User: A methionine sits in a loop beside the largely greasy helices of this site, on a PucR family transcriptional regulator from Nonomuraea mesophila. How does a 77-residue minibinder meet that surface?

Target sequence: MLARSPDTTAALAATLDPLLARPELLTTLREYLRHGMSARATARALYVHPNTVPYRLRTIEQLLGRSLSDVTGLTDVLIALHHLDMDSAPAPAGPS

Starting binder: SNKEFIEIFIKKLKEKGPTTMEEVLEILEEVRAKPKSERGKRLAEFVELLIRAVFKVGKGESFEKQLDKIIEYLEKL

Predicted complex (target, then binder):
Amino acid sequence: MLARSPDTTAALAATLDPLLARPELLTTLREYLRHGMSARATARALYVHPNTVPYRLRTIEQLLGRSLSDVTGLTDVLIALHHLDMDSAPAPAGPS
Amino acid sequence: SNKEFIEIFIKKLKEKGPTTMEEVLEILEEVRAKPKSERGKRLAEFVELLIRAVFKVGKGESFEKQLDKIIEYLEKL
Repeated sequence: MLARSPDTTAALAATLDPLLARPELLTTLREYLRHGMSARATARALYVHPNTVPYRLRTIEQLLGRSLSDVTGLTDVLIALHHLDMDSAPAPAGPS
Repeated sequence: SNKEFIEIFIKKLKEKGPTTMEEVLEILEEVRAKPKSERGKRLAEFVELLIRAVFKVGKGESFEKQLDKIIEYLEKL
């Protein structure tokens, strides 16, 4: 009887923390997944050079410690992104 | 209610016994029309992305294994 996988939604969302400071990488990842994991289609949608997306994806994999070419790594990232979106709370009260 | 969408989808997958990704996506479209909230629409979009991603990356595995992984992940939501 061992604890549940450390890949639980909450643990995976914390793994995405490095991307929170890198919004262009996070946007690139979301568009990549939305465009059927086509780097070319993603580059066109983001209006960037075709070489930019492969470079950003490699950086994303390094920051996350997950491969997007492996089913387990890919699904971990997908679930983590979904959890991150669900954890986006309403804006806090302003500084005033 | 988000779990209700997922539970209905899983139930239909088991009832209809799809044998292709296209059939899985057709079943999703039947269930997807029910969520009217923005949160429900986001969940339906996520489920579609998950289905497509598993079939694209895991195409070296049998359809049954790919579908089992999808159901397994959906049950963890």

Model: Every structure and binding effect here is computed, not measured. The binder's helix 3 runs from that methionine, the target's Met37, past its Leu74, Leu78 and His82 to its Met86. Helix 4 adds contacts at the target's Thr75 and Ile79. Each design is compared with the reference, the best binder so far.

User: Is the V57P, K69Y variant expected to bind less well than the starting binder?

Model: Yes, much weaker binding is predicted, and no reliable pose emerges. The binder's Val57 nestles among the target's Met37, Ser69, Asp70, Val71 and Leu74, while its Lys69 only grazes the target's Val71. Proline may distort helix 3, though neither swap is tested alone.

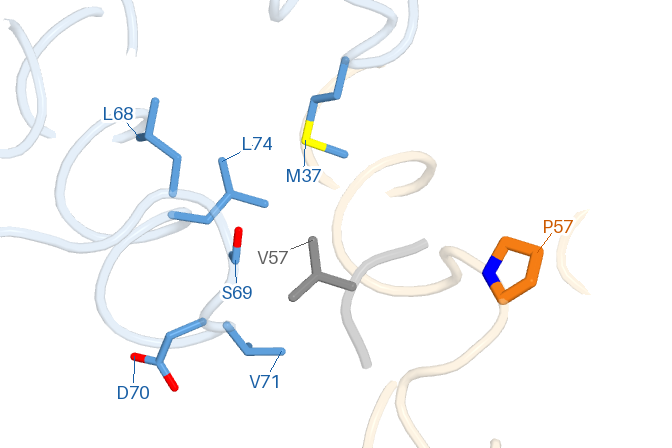
V57P laid onto the earlier pose near the target's Met37, Val71 and Leu74, with the old side chain gray, the new one orange and target residues blue. Only one of the repeated predictions is pictured each time, with dashes for its possible hydrogen bonds; only those that persist from model to model count as bonds in the text.

User: Do R42Y and V57Y make the modelled association less stable?

Model: Yes, it is predicted to be far less stable, with no dependable pose. The binder's Arg42 merely brushes the target's Asp85. Tyrosine may be too bulky for the niche Val57 fills, but either swap could be responsible.

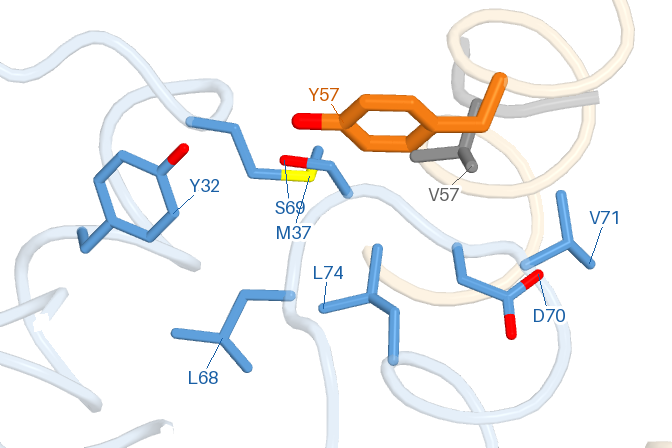
V57Y near the target's Tyr32, Met37, Val71 and Leu74.

User: Is R42I tolerated without loss of computed affinity?

Model: Yes, and predicted affinity even improves. Where arginine skims the target's Asp85, isoleucine rests against its Met86, and the binder's Arg39 gains a hydrogen bond to that methionine's backbone. A compact, greasy side chain seems to suit this nonpolar neighbor. R42I enters the reference.

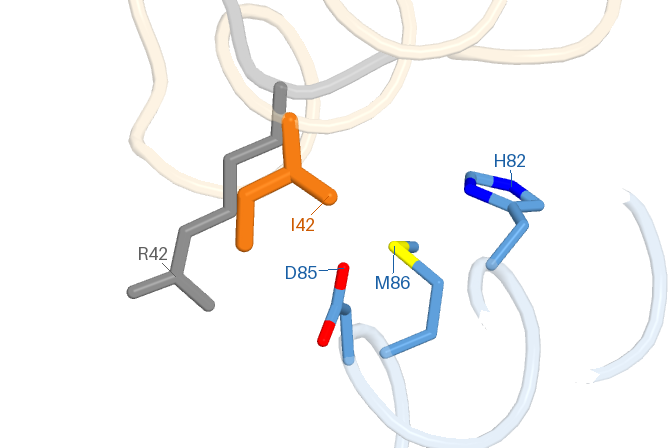
R42I beside the target's His82, Asp85 and Met86.

User: Sort the design with N2S, L49F and K56N by prediction: stronger binder, weaker binder, or no change?

Model: A much weaker binder is predicted, with no settled pose. In the reference, the binder's Asn2 hardly reaches the target's Met86, and its Leu49 lightly touches the target's Leu33, Arg34 and Leu78. The binder's Lys56 hydrogen-bonds to the backbone of the target's Gly36 and Met37. Asparagine may fall short of that loop, or phenylalanine may crowd its neighbors.

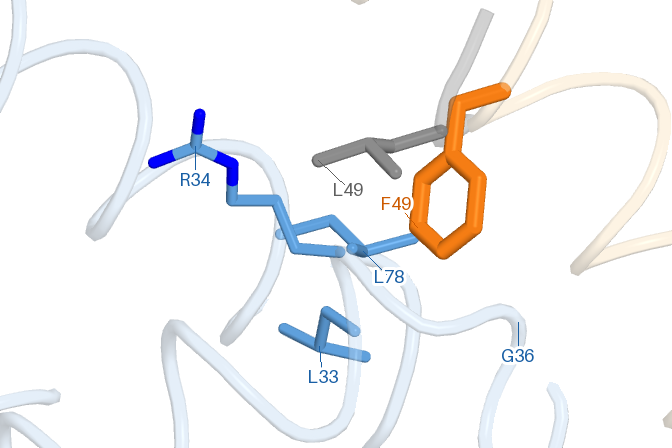
L49F near the target's Leu33, Arg34 and Leu78.

User: If the binder carried I42Y, F46A and K56E, would predicted binding get stronger?

Model: No, it is expected to weaken sharply, and the pose becomes uncertain. Alanine removes the ring that lies across the target's Leu78, Ile79 and His82. Glutamate cannot donate lysine's hydrogen bonds to the target's loop, and tyrosine adds bulk by its Met86. Any of these could hurt.

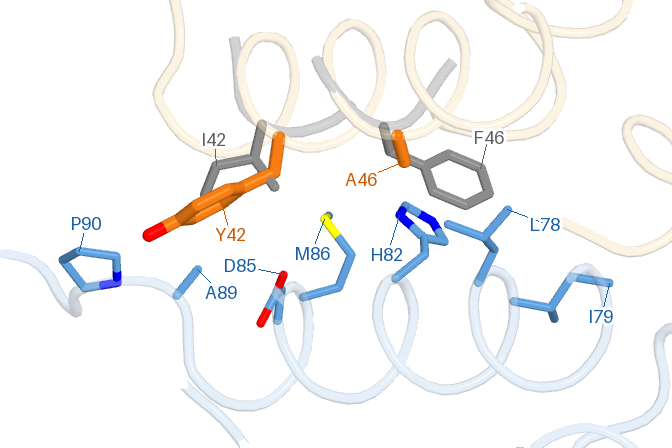
I42Y and F46A by the target's Leu78, Ile79, His82 and Met86.

User: Is weaker binding predicted for I42L, L50V and K69D?

Model: Yes, far weaker binding is expected, without a trustworthy pose. The swaps reshape the side chain on the target's Met86, shorten the one on its Thr75, and put an acid near its Val71. The contacts cannot say which matters most.

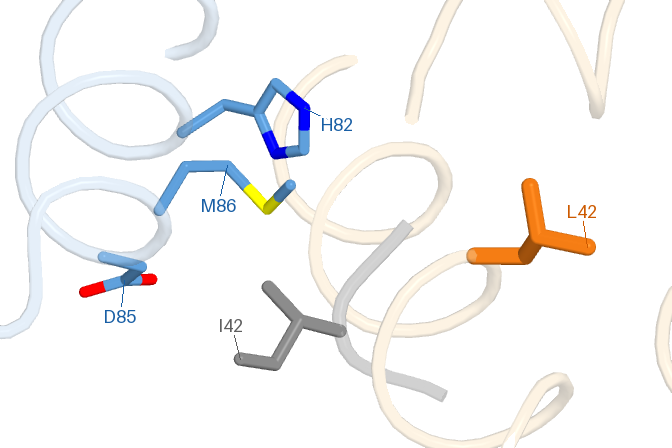
I42L laid onto the earlier pose, near the target's His82, Asp85 and Met86.

User: Does V57L make the predicted association less stable?

Model: No, the modelled association becomes more stable. Leucine keeps valine's contacts with the target's Met37, Ser69, Val71 and Leu74 and gives up Asp70. It may fill this mostly nonpolar niche better, and it generally favors a helix more than valine does. The reference now includes V57L.

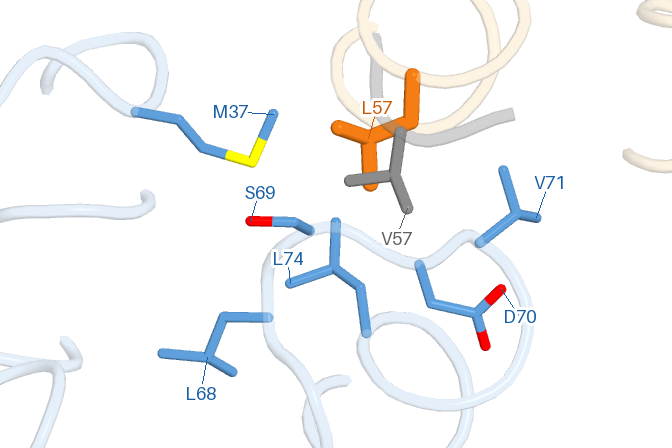
V57L among the target's Met37, Ser69, Val71 and Leu74.

User: Are E38S and R39Y tolerated without loss of modelled affinity?

Model: No, much predicted affinity is lost. Both sit early in helix 3. Serine loosens glutamate's contact with the target's Pro90. Tyrosine still leans on the target's Met86 but lacks arginine's hydrogen bond to its backbone and the contact with Pro92. A looser hold on the target's tail is a possible cause.

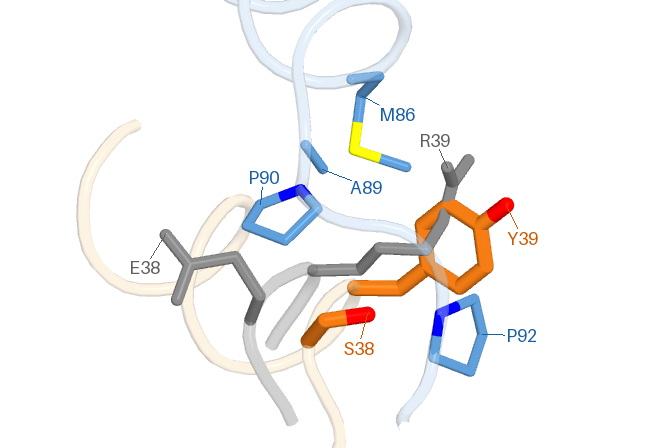
R39Y and E38S near the target's Met86, Pro90 and Pro92.

User: Which bin fits the prediction for R39Q, I42V and L57I: stronger, weaker or unchanged?

Model: Weaker, by a wide predicted margin. Gln39 keeps only packing against the target's Met86, Val42 loses the contact Ile42 now makes with the target's Asp85, and the binder's Leu49 leaves the target's Leu33 and Leu78. Ile57 touches the same residues as leucine, so its contacts explain nothing here.

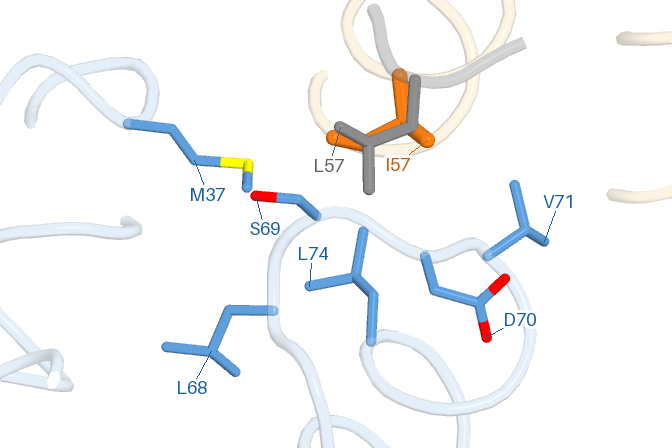
L57I among the target's Met37, Ser69, Val71 and Leu74.

User: With I42V, Y73F and L77I, would computed binding get stronger?

Model: No, it is predicted to weaken greatly. Val42 again holds the target's Met86 without its Asp85. On helix 4, Phe73 lies on the target's Thr75 as tyrosine does. At the binder's tip, Ile77 loses leucine's faint touch on the target's Ile79 and His82. These small changes hardly explain so large a drop.

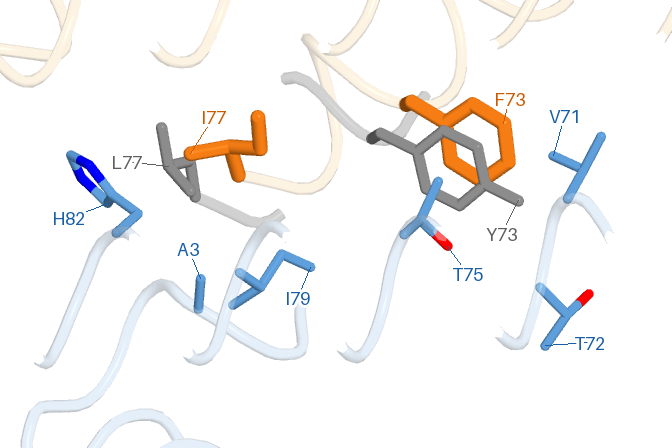
Y73F and L77I near the target's Thr75, Ile79 and His82.

User: Is the I42L, L50Y, L57Y variant predicted to bind less well?

Model: Yes, much poorer binding is expected, and the pose shifts. Tyr57 leaves its niche for the target's Arg34, Leu81 and Asp85, Tyr50 lands on the target's Met37, and Leu42 drifts to its Thr75. The binder's Arg39 loses its hydrogen bond, and its Glu45 a salt bridge to the target's Arg34. The rings probably do not fit the original arrangement, and new contacts do not compensate.

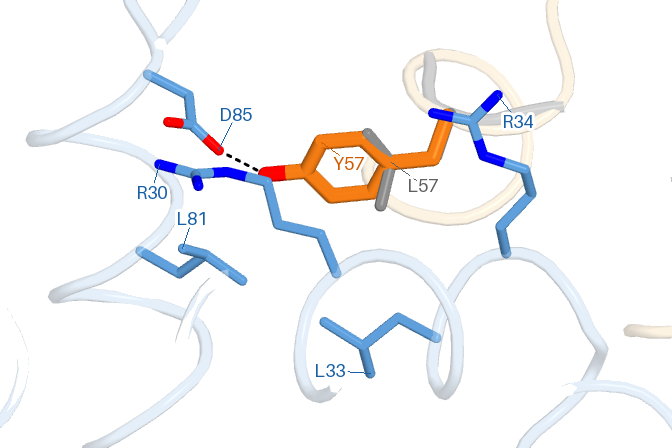
L57Y, with the old binder laid onto the new pose, near the target's Arg34, Leu81 and Asp85.

User: Do F46Y, Y73R and K76A make the modelled association less stable?

Model: No, it is computed to be more stable. Tyr46 keeps the target's Leu78 and His82, trades Ile79 for Leu81, and hydrogen-bonds to Asp85. Arg73 packs against and hydrogen-bonds to the target's Thr75 and forms a salt bridge with its Asp76. Ala76, replacing a lysine that grazes the target's Arg4, settles on its Ile79 and makes a backbone hydrogen bond to its His83. The binder's Lys69 and Leu77 also close in on the target's Val71 and Ile79, respectively.

Pairing the acids while covering the greasy surface plausibly helps, though no swap earns the credit alone. All three are carried forward.

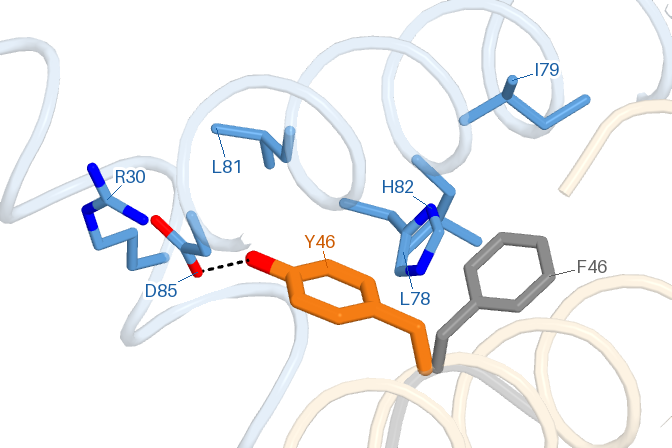
F46Y by the target's Leu78, Leu81, His82 and Asp85.

User: Is A76V tolerated without an expected loss of affinity?

Model: Yes, with predicted affinity about unchanged. Valine stays on the target's Ile79 but lacks the backbone hydrogen bond to its His83, suggesting that bond is dispensable or offset by packing. The reference keeps alanine.

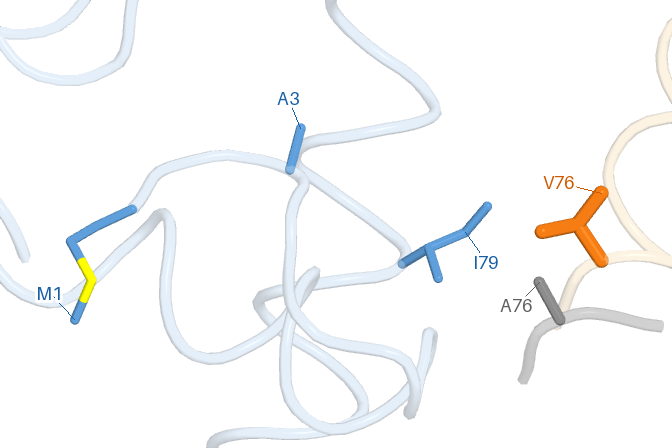
A76V near the target's Met1, Ala3 and Ile79.

User: Sort R39W by its predicted effect: stronger binder, weaker binder, or no change?

Model: Essentially no change is predicted. Tryptophan lies against the target's Met86 and Pro92 and hydrogen-bonds to the backbone of Pro90 instead of Met86. Arginine's particular bond therefore seems replaceable, and losing it need not explain the earlier tyrosine and glutamine results. Arginine stays.

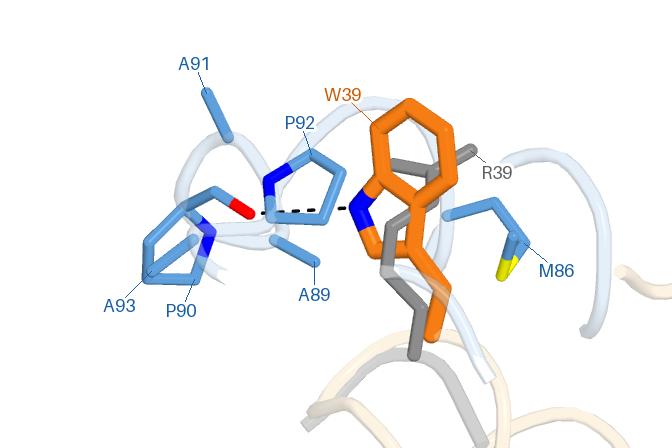
R39W along the target's Met86, Pro90 and Pro92.

User: If the binder carried L77E, would modelled binding get stronger?

Model: No, it is expected to weaken. Glutamate keeps leucine's contact with the target's Ile79 but loses His82. The binder's Tyr46 also moves toward the target's Ile79, giving up Leu81 and its hydrogen bond to Asp85. A charge seems to suit this patch poorly, with effects that spread to helix 3.

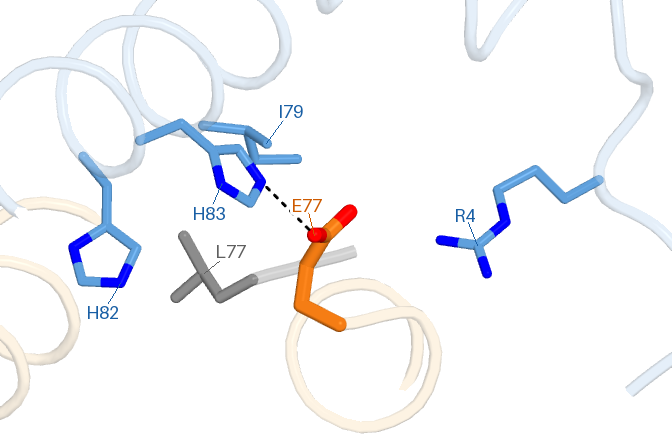
L77E near the target's Ile79, His82 and His83.

User: Is weaker binding expected with N2H, E38P and V54D?

Model: Yes, weaker binding is predicted. All three positions remain marginal: His2 by the target's His82 and Met86, Pro38 by its Pro90, and Asp54 by its Val71 and Thr75. However, the binder's Lys69 leaves the target's Val71, and its Arg73 loses the salt bridge. An acid at 54 might disturb those basic residues, but this is not isolated.

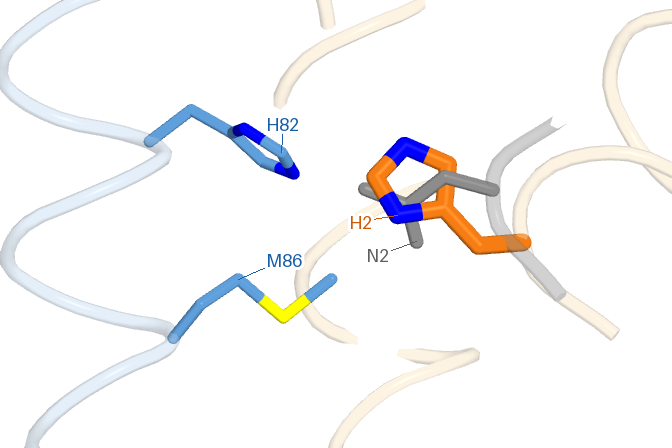
N2H near the target's His82 and Met86.

User: Do E45Q and E72D make the computed association less stable?

Model: No, predicted stability is about the same. Gln45 loses the salt bridge to the target's Arg34, Asp72 loses a glancing contact with its Leu2, and the binder's Lys69 slips off the target's Val71. That bridge apparently adds little, perhaps because water competes for it. Neither swap is kept.

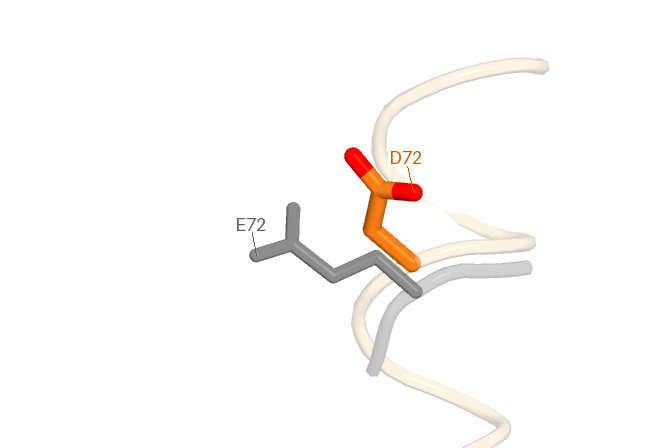
E72D, with no target residue close enough to be drawn.

User: Are L50I and K69R tolerated without loss of predicted affinity?

Model: Yes, and computed affinity improves. Leu50 by now only skims the target's Thr75, Leu78 and Ile79, whereas isoleucine sits firmly on Leu78. Arg69 keeps lysine's contact with the target's Val71, while the binder's Lys56 loses its hydrogen bond to the target's Met37. Snugger nonpolar packing is a plausible gain, though arginine may contribute. Both swaps join the reference.

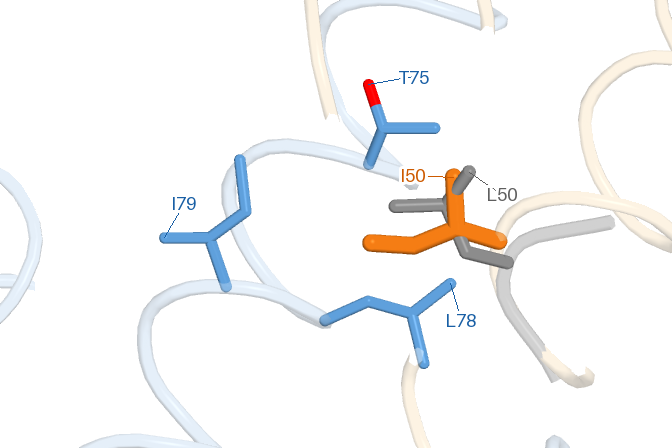
L50I by the target's Thr75, Leu78 and Ile79.

User: Which design comes out best overall?

Model: That last one, with R42I, F46Y, L50I, V57L, K69R, Y73R and K76A. It is predicted to bind far better than the starting binder, with a confidently modelled interface.

Final binder: SNKEFIEIFIKKLKEKGPTTMEEVLEILEEVRAKPKSERGKILAEYVELIIRAVFKLGKGESFEKQLDRIIERLEAL

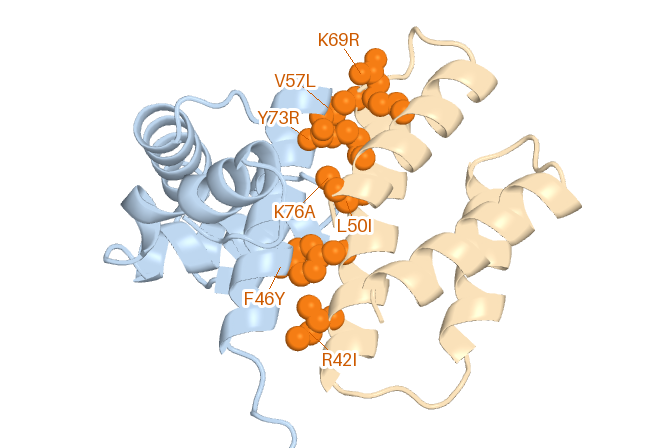
The whole final complex, with the target pale blue, the binder pale orange and side chains that differ from the start as orange spheres.

User: What does this target want from a binder?

Model: The predictions favor a mostly nonpolar helix 3 face: Ile42 on the target's Met86, Leu43 on its His82, Leu49 and Ile50 on its Leu78, Ala53 on its Leu74, and Leu57 between its Met37, Val71 and Leu74. Of these, only Ile42 and Leu57 show gains as single swaps.

They also favor side chains that both pack and hydrogen-bond: Tyr46 reaching the target's Asp85, Arg73 its Thr75 and Asp76, Lys56 its Gly36 backbone, and arginine or tryptophan at 39 by its Met86. Over the target's Ile79, alanine or valine suits binder position 76, and leucine suits 77.

The clearest thing to avoid is glutamate at 77. With less certainty, since they come in combinations, the predictions disfavor proline or tyrosine at 57, tyrosine, leucine or valine at 42, removing the ring at 46, replacing Lys56 with asparagine or glutamate, and acids at 54 or 69.